# A minibinder against an IS110 family transposase

The starting design is a 78-residue minibinder that lays its first strand alongside a strand of its target, an IS110 family transposase from Pseudomonadota. The target sequence shown may be a single domain of that protein.

Target: MSHFYLGIDVSKAKLDCALRLSNGKFRAKVVPNSLEGFTALLTWLNAQKAESVQVCMEATGIYWEDVAQHLATNGLTVSVVNPAQIKAYGASRLTRSKTDMVDAKLIADFCAERKPSAWQPRCEAEVTLR

Starting design: GYNLEIRFRNEAGELIIRIPLPTESERYAELFAKYAARELRVYADNYLRGEMTEAELQEQIREVRERVARRAAREVNQ

Here is the predicted structure of the unmutated complex.
Amino acid sequence: MSHFYLGIDVSKAKLDCALRLSNGKFRAKVVPNSLEGFTALLTWLNAQKAESVQVCMEATGIYWEDVAQHLATNGLTVSVVNPAQIKAYGASRLTRSKTDMVDAKLIADFCAERKPSAWQPRCEAEVTLR
Amino acid sequence: GYNLEIRFRNEAGELIIRIPLPTESERYAELFAKYAARELRVYADNYLRGEMTEAELQEQIREVRERVARRAAREVNQ
């Protein structure tokens, strides 16, 4: 069974996405951090014809929450990991450039090698006001 | 006054947070409920997953209540 791993470097305005193929090569895409961008990302992932894709991102700030929720709701396995683990993982490898796409590839490699636990979508809330 | 109840649920369990609102303003109470439910969701989720202690949850509830009260008070006057 072929599993692809998607690393996402999340920022306020954009998502730098690096899809790690089974042969270790990458396909890259940048989308806005918005519903339109999430839709474009899903369309792009479907075009890759992977049997499964596990998505990984850092739990940095708040800008990861919407994309994590959207992808998980659309049936993808999503892992949201502690930034310290990514930093330690990157330090154990040769560090080069600090571009967003280099960071996205590092996250994808981490996902493939460490296979972090799946993140669950945020809980549902039911409000009663009496 | 009003009594706000927010029921959070995920696969790990259920958490009910109850907040009495000593206000006669229905608009204030509705704004408070809306923003409290939004801000508390991540803490409720973390607590249900065992990633936050009850003491930490109570501190976050206190802080959220203060922030949401200020926001609702501003917006009730438009």

Binder Asn3, Glu5, Arg7 and Arg9 pair through backbone hydrogen bonds with target Arg130, Thr128, Glu126 and Glu124, respectively. At one end of this pairing, binder Tyr2, Leu4 and Ala29 gather around target Leu129. At the other, binder Phe8, Asn10, Arg41 and Asp45 surround target Cys123.

Every structure and outcome here comes from computer prediction, with nothing measured in a laboratory. Each design carries edits to the best binder so far, called the parent.

## The face of the first helix

The first design changes Glu11 to Lys and Arg41 to Leu. Glu11, in a loop, only grazes target Gln120, while Arg41, in the first helix, rests against target Arg122 and Cys123. Predicted affinity increases, and both edits are carried forward. The binder shifts its position, with Leu41 against target Cys123 and Glu124 and Lys11 making no lasting contact. The gain could come from either edit or from both.

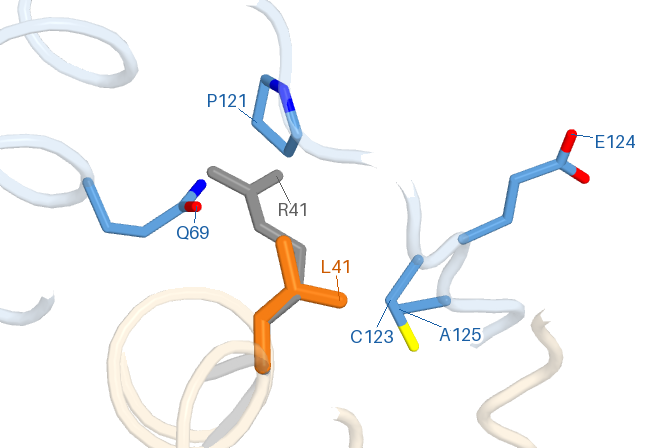
Arg41 to Leu near target Cys123 and Glu124, with the old binder laid onto the new pose, the old side chain gray, the new one orange and target residues blue. Here and below, any dashes link polar atoms that lie close in one sampled model; the description keeps to bonds found in a majority of the models.

Asn46 to Met alters a residue of the same helix that has no stable contact with the target. Predicted binding is far stronger, and this design becomes the parent. Met46 lies against target Val80, Val81 and Asn82, and the binder shifts again. Its Val42 now meets target Ala59 and Trp64, and its Tyr43 hydrogen-bonds to the backbone of Ala59. The longer, nonpolar methionine probably reaches a patch that asparagine cannot use, helping to seat the neighbouring helix turn.

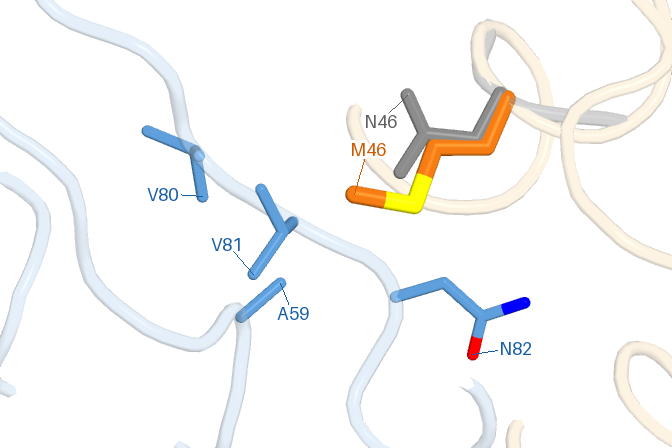
Asn46 to Met beside target Ala59, Val80, Val81 and Asn82, with the old binder laid onto the new pose.

Glu39 to Arg reverses the charge of a helix residue resting on target Ile62. The design ranks far worse. Arg39 still touches Ile62 and also reaches target Gly61, so there is no loss of contact at this position to explain the drop. One possibility is that another positive charge is unwelcome near the binder's own Arg38 and Arg67.

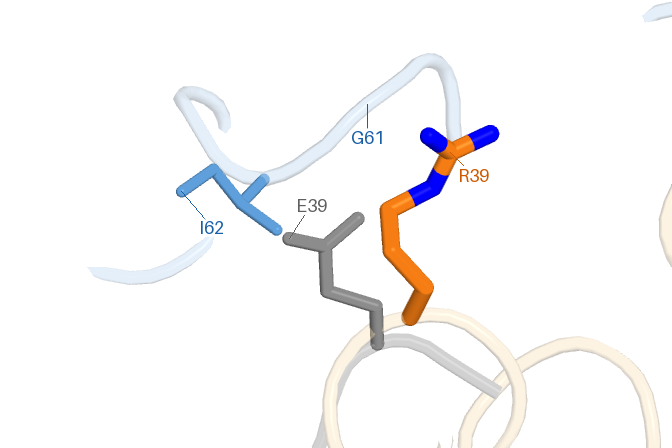
Glu39 to Arg beside target Gly61 and Ile62.

## The paired strand and its neighbours

Leu4 to Phe and Ile6 to Phe put aromatic rings on the first strand, where Leu4 contacts target Leu129 and Ile6 skims target Ala125, Glu126 and Val127. Predicted affinity decreases. Phe4 keeps the contact with Leu129 and Phe6 settles on Val127, but binder Ala29 loses touch with Leu129. The rings may crowd the space between strand and helix, although their separate effects are unknown.

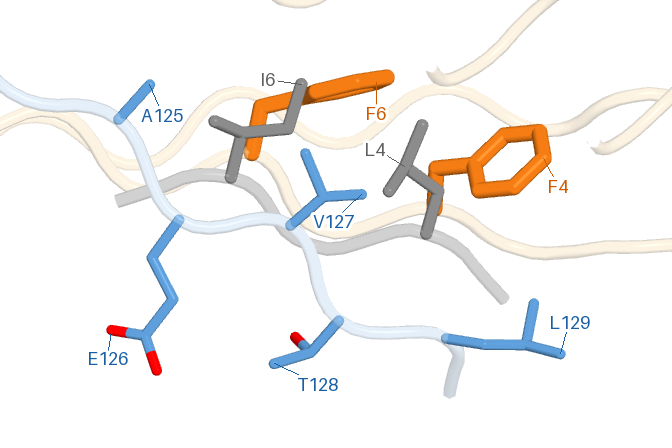
Leu4 to Phe and Ile6 to Phe along the target strand from Ala125 to Leu129.

The next design combines Asn3 to Thr with Asp45 to Leu. In the parent, Asn3 pairs with the backbone of target Arg130, and Asp45 leans from the helix onto target Cys123. This is a much poorer predicted binder. Both contacts survive, and although binder Asn10 leaves Cys123, the contacts do little to explain so large a loss.

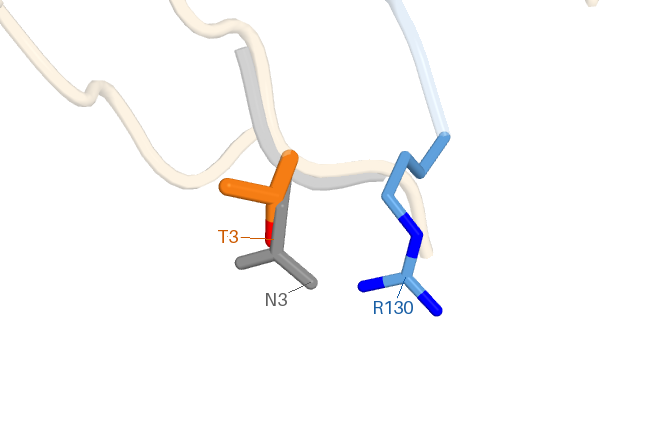
Asn3 to Thr opposite target Arg130.

Ile6 to Leu comes with Arg67 to Phe. Ile6 lies loosely along the target strand, and Arg67, in the second helix, brushes target Gly61 and Ile62. Predicted binding is far weaker. The binder can no longer be placed reliably on the target, so there are no new contacts to interpret. Leucine favors strands less than isoleucine does, but the loss of the arginine could matter just as much.

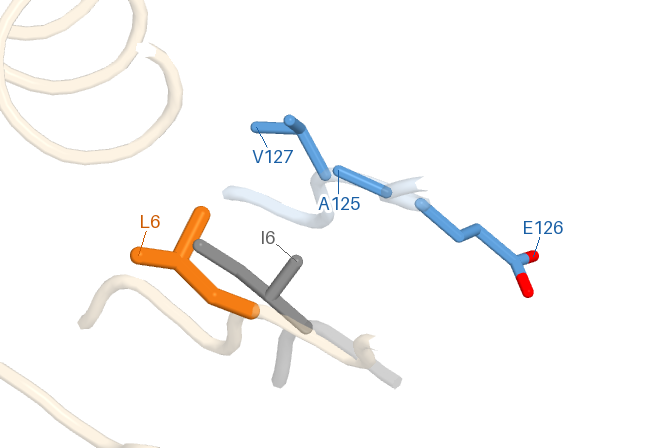
Ile6 to Leu near target Ala125, Glu126 and Val127.

Asn3 to Glu is paired with Leu41 to Arg, which restores the starting residue there. Asn3 has its backbone bond to target Arg130, and Leu41 touches target Cys123. The design ranks better, and both edits pass into the new parent. Glu3 keeps the backbone bond and adds a salt bridge to Arg130, while Arg41 both rests on Cys123 and hydrogen-bonds to its backbone. Elsewhere, binder Arg49 bonds to target Ser117 and binder Arg67 settles on target Ile62. The added polar contacts plausibly account for the gain, but neither edit is isolated, and both Leu41 and Arg41 have now appeared in improved designs.

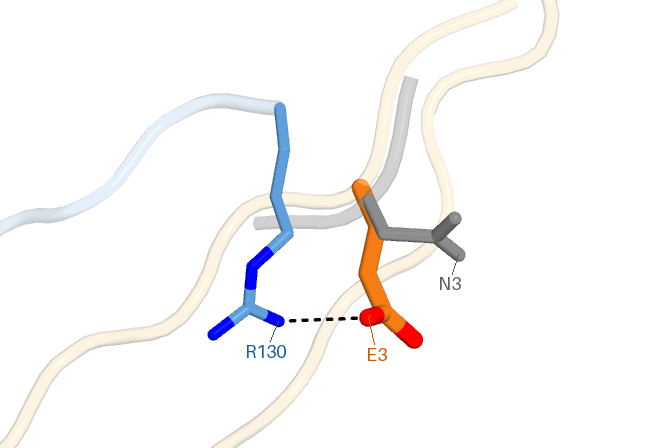
Asn3 to Glu opposite target Arg130.

Phe8 to Trp enlarges a strand residue that covers target Cys123 and Ala125. Predicted binding is weaker. Trp8 retains only Ala125, binder Arg9 loses its backbone bond to target Glu124, and binder Asp45 leaves Cys123. The larger ring seems to pry open this end of the pairing, a cost that a new salt bridge between binder Arg7 and target Glu126 does not repay.

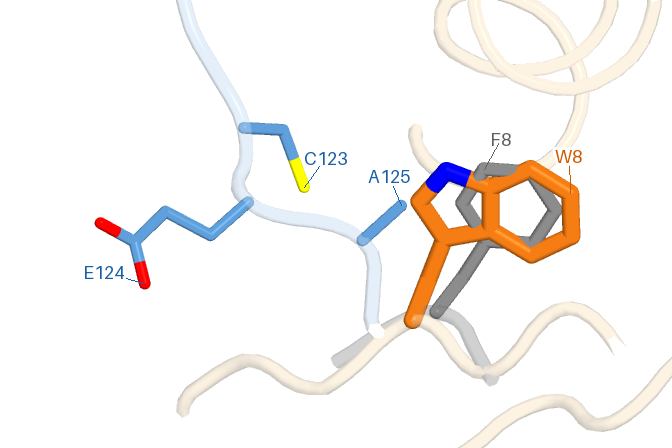
Phe8 to Trp beside target Cys123, Glu124 and Ala125.

Leu4 to Tyr and Arg49 to Thr change a strand residue lying on target Leu129 and a helix residue bonded to target Ser117. Predicted affinity decreases sharply. Tyr4 touches both Val127 and Leu129 of the target, but Thr49 finds no lasting partner and binder Arg67 leaves target Ile62. Threonine is probably too short to reach Ser117, and the tyrosine hydroxyl may also suit its nonpolar surroundings poorly.

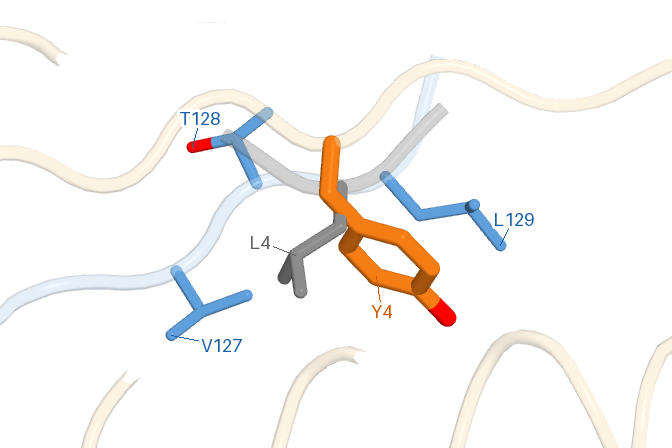
Leu4 to Tyr beside target Val127, Thr128 and Leu129.

Another design joins Leu4 to Ile with Gln60 to Val. Leu4 sits against target Leu129, while Gln60, in the second helix, only just reaches target Ala59 and Pro83. The result is a poorer predicted binder. Ile4 makes only glancing contact with the target strand, and Val60 has no consistent contact. Branching nearer the backbone may spoil the fit against Leu129, though the edit at position 60 could contribute.

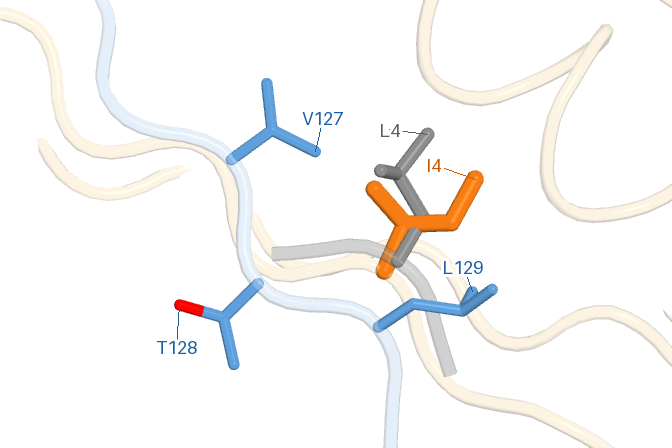
Leu4 to Ile beside target Val127, Thr128 and Leu129.

Arg7 to Lys keeps the positive charge on a residue whose backbone pairs with target Glu126. Predicted affinity is essentially unchanged, and the parent stays. Lys7 makes the same bond, which suggests that the backbone matters more here than the choice between these basic side chains. Binder Arg67 loses target Ile62 here too, so that loss alone is unlikely to explain the declines in other designs.

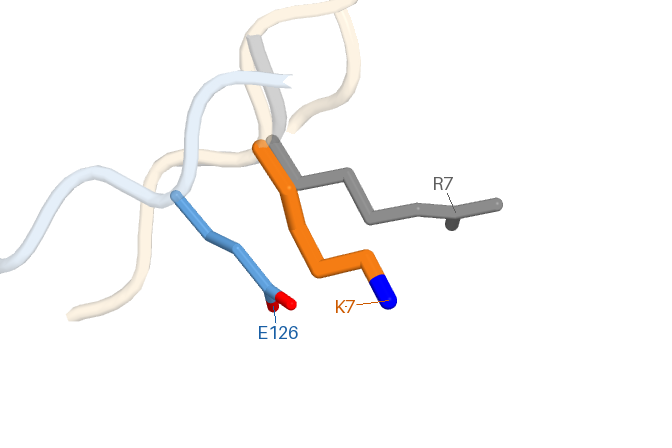
Arg7 to Lys opposite target Glu126.

## Side-chain packing along strand and helix

Tyr2 to Ser and Val42 to Gly shrink a strand residue that covers target Leu129 and a helix residue that meets target Ala59 and Trp64. The design ranks far below the parent. Ser2 and Gly42 hardly reach the target, and binder Leu4 slips from Leu129 to target Val127. Lost nonpolar packing at either site is a likely cause, and glycine may also destabilize the helix.

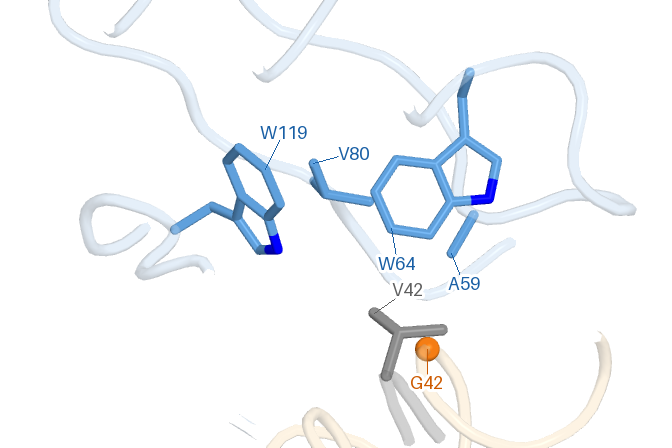
Val42 to Gly near target Ala59, Trp64, Val80 and Trp119.

Ile6 to Thr puts a smaller, more polar side chain where the parent lightly touches target Ala125, Glu126 and Val127. Predicted affinity decreases. Thr6 touches the same residues just as lightly, but binder Leu4 loses target Leu129 and binder Arg67 loses target Ile62. Isoleucine may therefore support the packing around it despite having little direct contact.

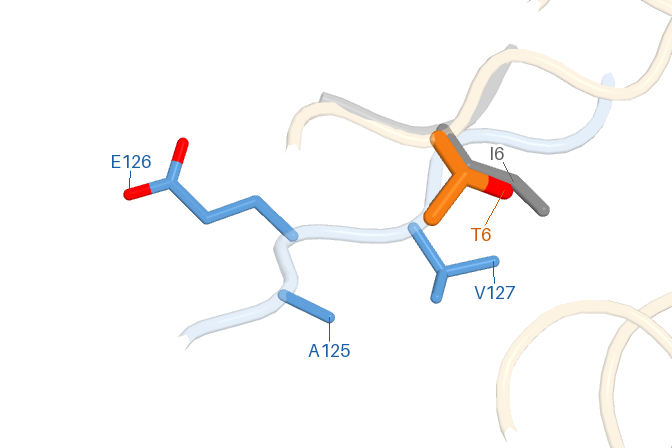
Ile6 to Thr near target Ala125, Glu126 and Val127.

Ile6 to Ser, at that same lightly engaged position, is combined with Arg41 to Trp, where the arginine bonds to the backbone of target Cys123. This design ranks worse. Ser6 makes only faint contact, while Trp41 lies on target Arg122 and Cys123 without the hydrogen bond, and binder Asp45 leaves Cys123. The missing bond may matter, but since threonine at position 6 is costly by itself, serine could also explain the decline.

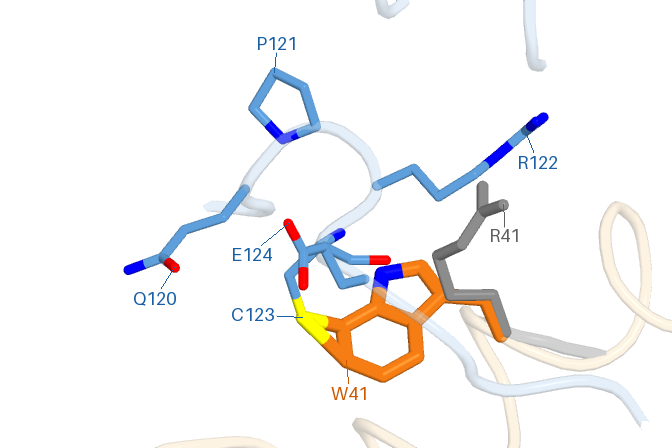
Arg41 to Trp beside the target segment from Gln120 to Glu124.

Val42 to Phe enlarges the helix residue facing target Ala59 and Trp64. Predicted binding is much weaker. Phe42 keeps both contacts and extends to target Val80 and Trp119, yet binder Arg49 loses its bond to target Ser117. The ring probably wedges the helix out of its preferred position, so touching more of the target need not mean fitting it better.

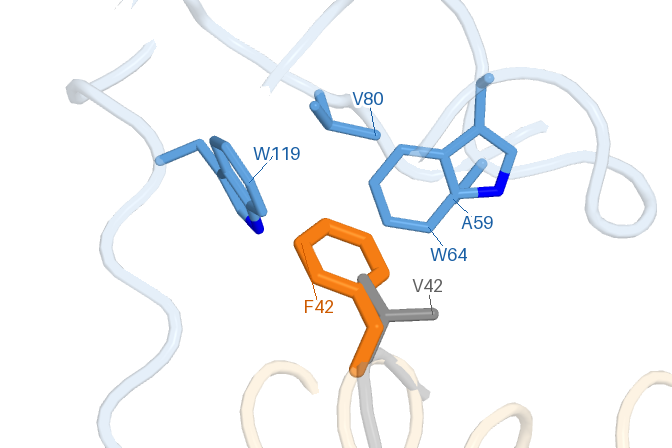
Val42 to Phe among target Ala59, Trp64, Val80 and Trp119.

## The helices and adjoining loops

Ala29 to Leu and Met46 to Asn alter opposite ends of the first helix. Ala29 touches target Leu129, and Met46 lies on target Val81 and Asn82. The design is a far poorer predicted binder, and its placement on the target is uncertain. The loss fits the earlier benefit of methionine over asparagine, although crowding by Leu29 cannot be excluded.

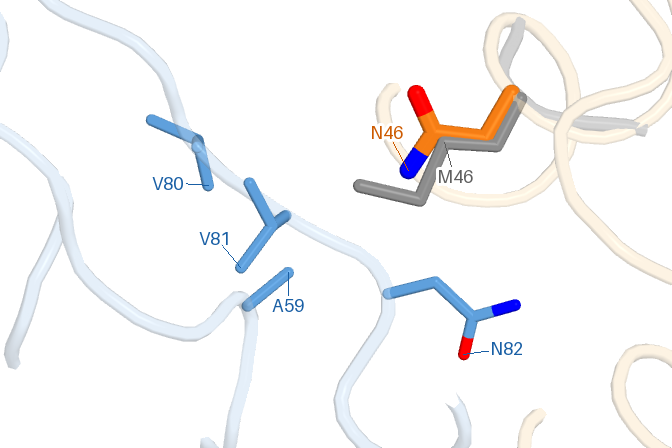
Met46 to Asn near target Ala59, Val80, Val81 and Asn82, with the variant laid onto the parent's pose.

Pro22 to Ala, in a loop, and Ile61 to Val, in the second helix, change residues with no regular target contact. The design ranks about level with the parent, which is retained. Neither new residue engages the target, and the fold appears to tolerate the pair.

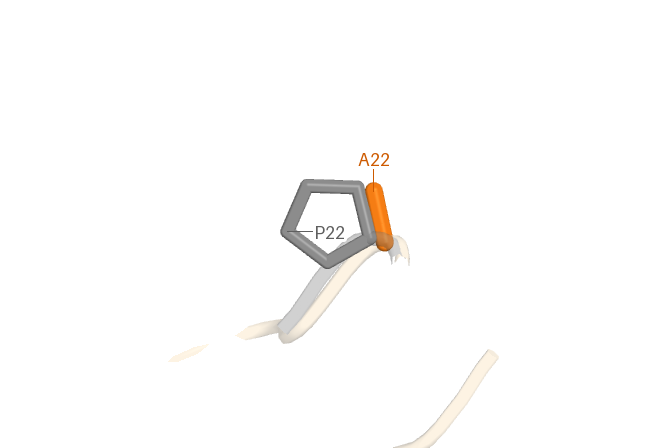
Pro22 to Ala, with no target residue close enough to be drawn.

Asp45 to Asn and Glu51 to Asn replace acids with neutral amides. Asp45 rests on target Cys123, while Glu51, in the loop after the first helix, makes a backbone hydrogen bond to target Asn82 and also bonds to target Ser117. Predicted affinity decreases greatly. No dependable bound arrangement emerges, which leaves the cause unclear. Asn51 may be too short to reach Ser117, or the lost charges may have helped to position the binder's Arg41 and Arg49.

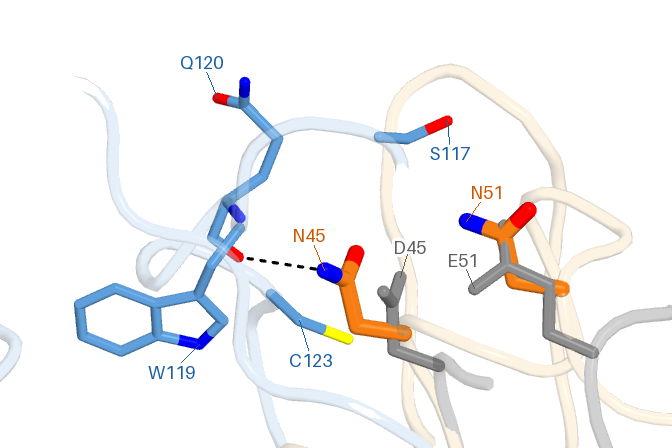
Glu51 to Asn and Asp45 to Asn near target Ser117, Trp119, Gln120 and Cys123.

## The whole interface

The best design overall is the parent formed by Asn3 to Glu and Leu41 to Arg. It differs from the start by Asn3 to Glu, Glu11 to Lys and Asn46 to Met, ranks far better, and has a confidently predicted interface.

Final design: GYELEIRFRNKAGELIIRIPLPTESERYAELFAKYAARELRVYADMYLRGEMTEAELQEQIREVRERVARRAAREVNQ

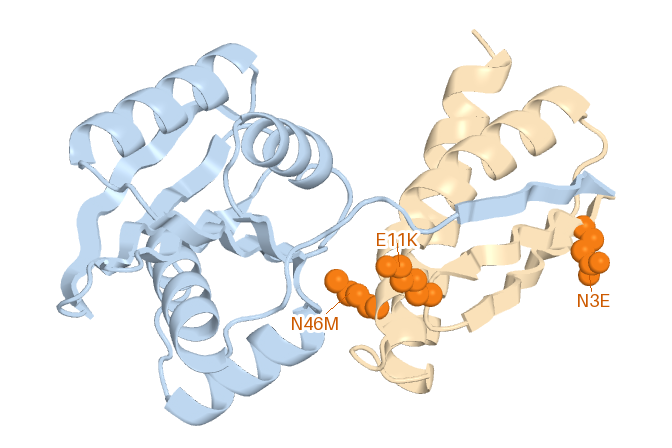
The final complex, with the target pale blue, the binder pale orange and side chains that differ from the start shown as orange spheres.

Against this target, the predictions favor a binder strand whose positions 3, 5, 7 and 9 pair with the target backbone from Arg130 to Glu124. Glutamate at position 3 complements target Arg130, and either arginine or lysine serves at 7. Binder Tyr2, Leu4 and Ala29 enclose target Leu129, isoleucine is preferred at 6, and Phe8 covers target Cys123 and Ala125.

On the first helix, the clearest preference is for a long, flexible, nonpolar methionine at 46, against target Val81 and Asn82. Compact valine suits position 42, facing target Ala59 and Trp64, and glutamate is strongly preferred to arginine at 39. Around these, the best design keeps Asp45 and the hydrogen bonds of its Arg41, Tyr43, Arg49 and Glu51, though their individual contributions are unresolved.

The predictions disfavor the extra bulk of Trp8 or Phe42, the positive charge of Arg39 and the polar Thr6. With less certainty, because the edits come in pairs, they also argue against replacing the binder's Leu4, shortening its residues 2, 42 or 49, and neutralizing its acids at 45 and 51.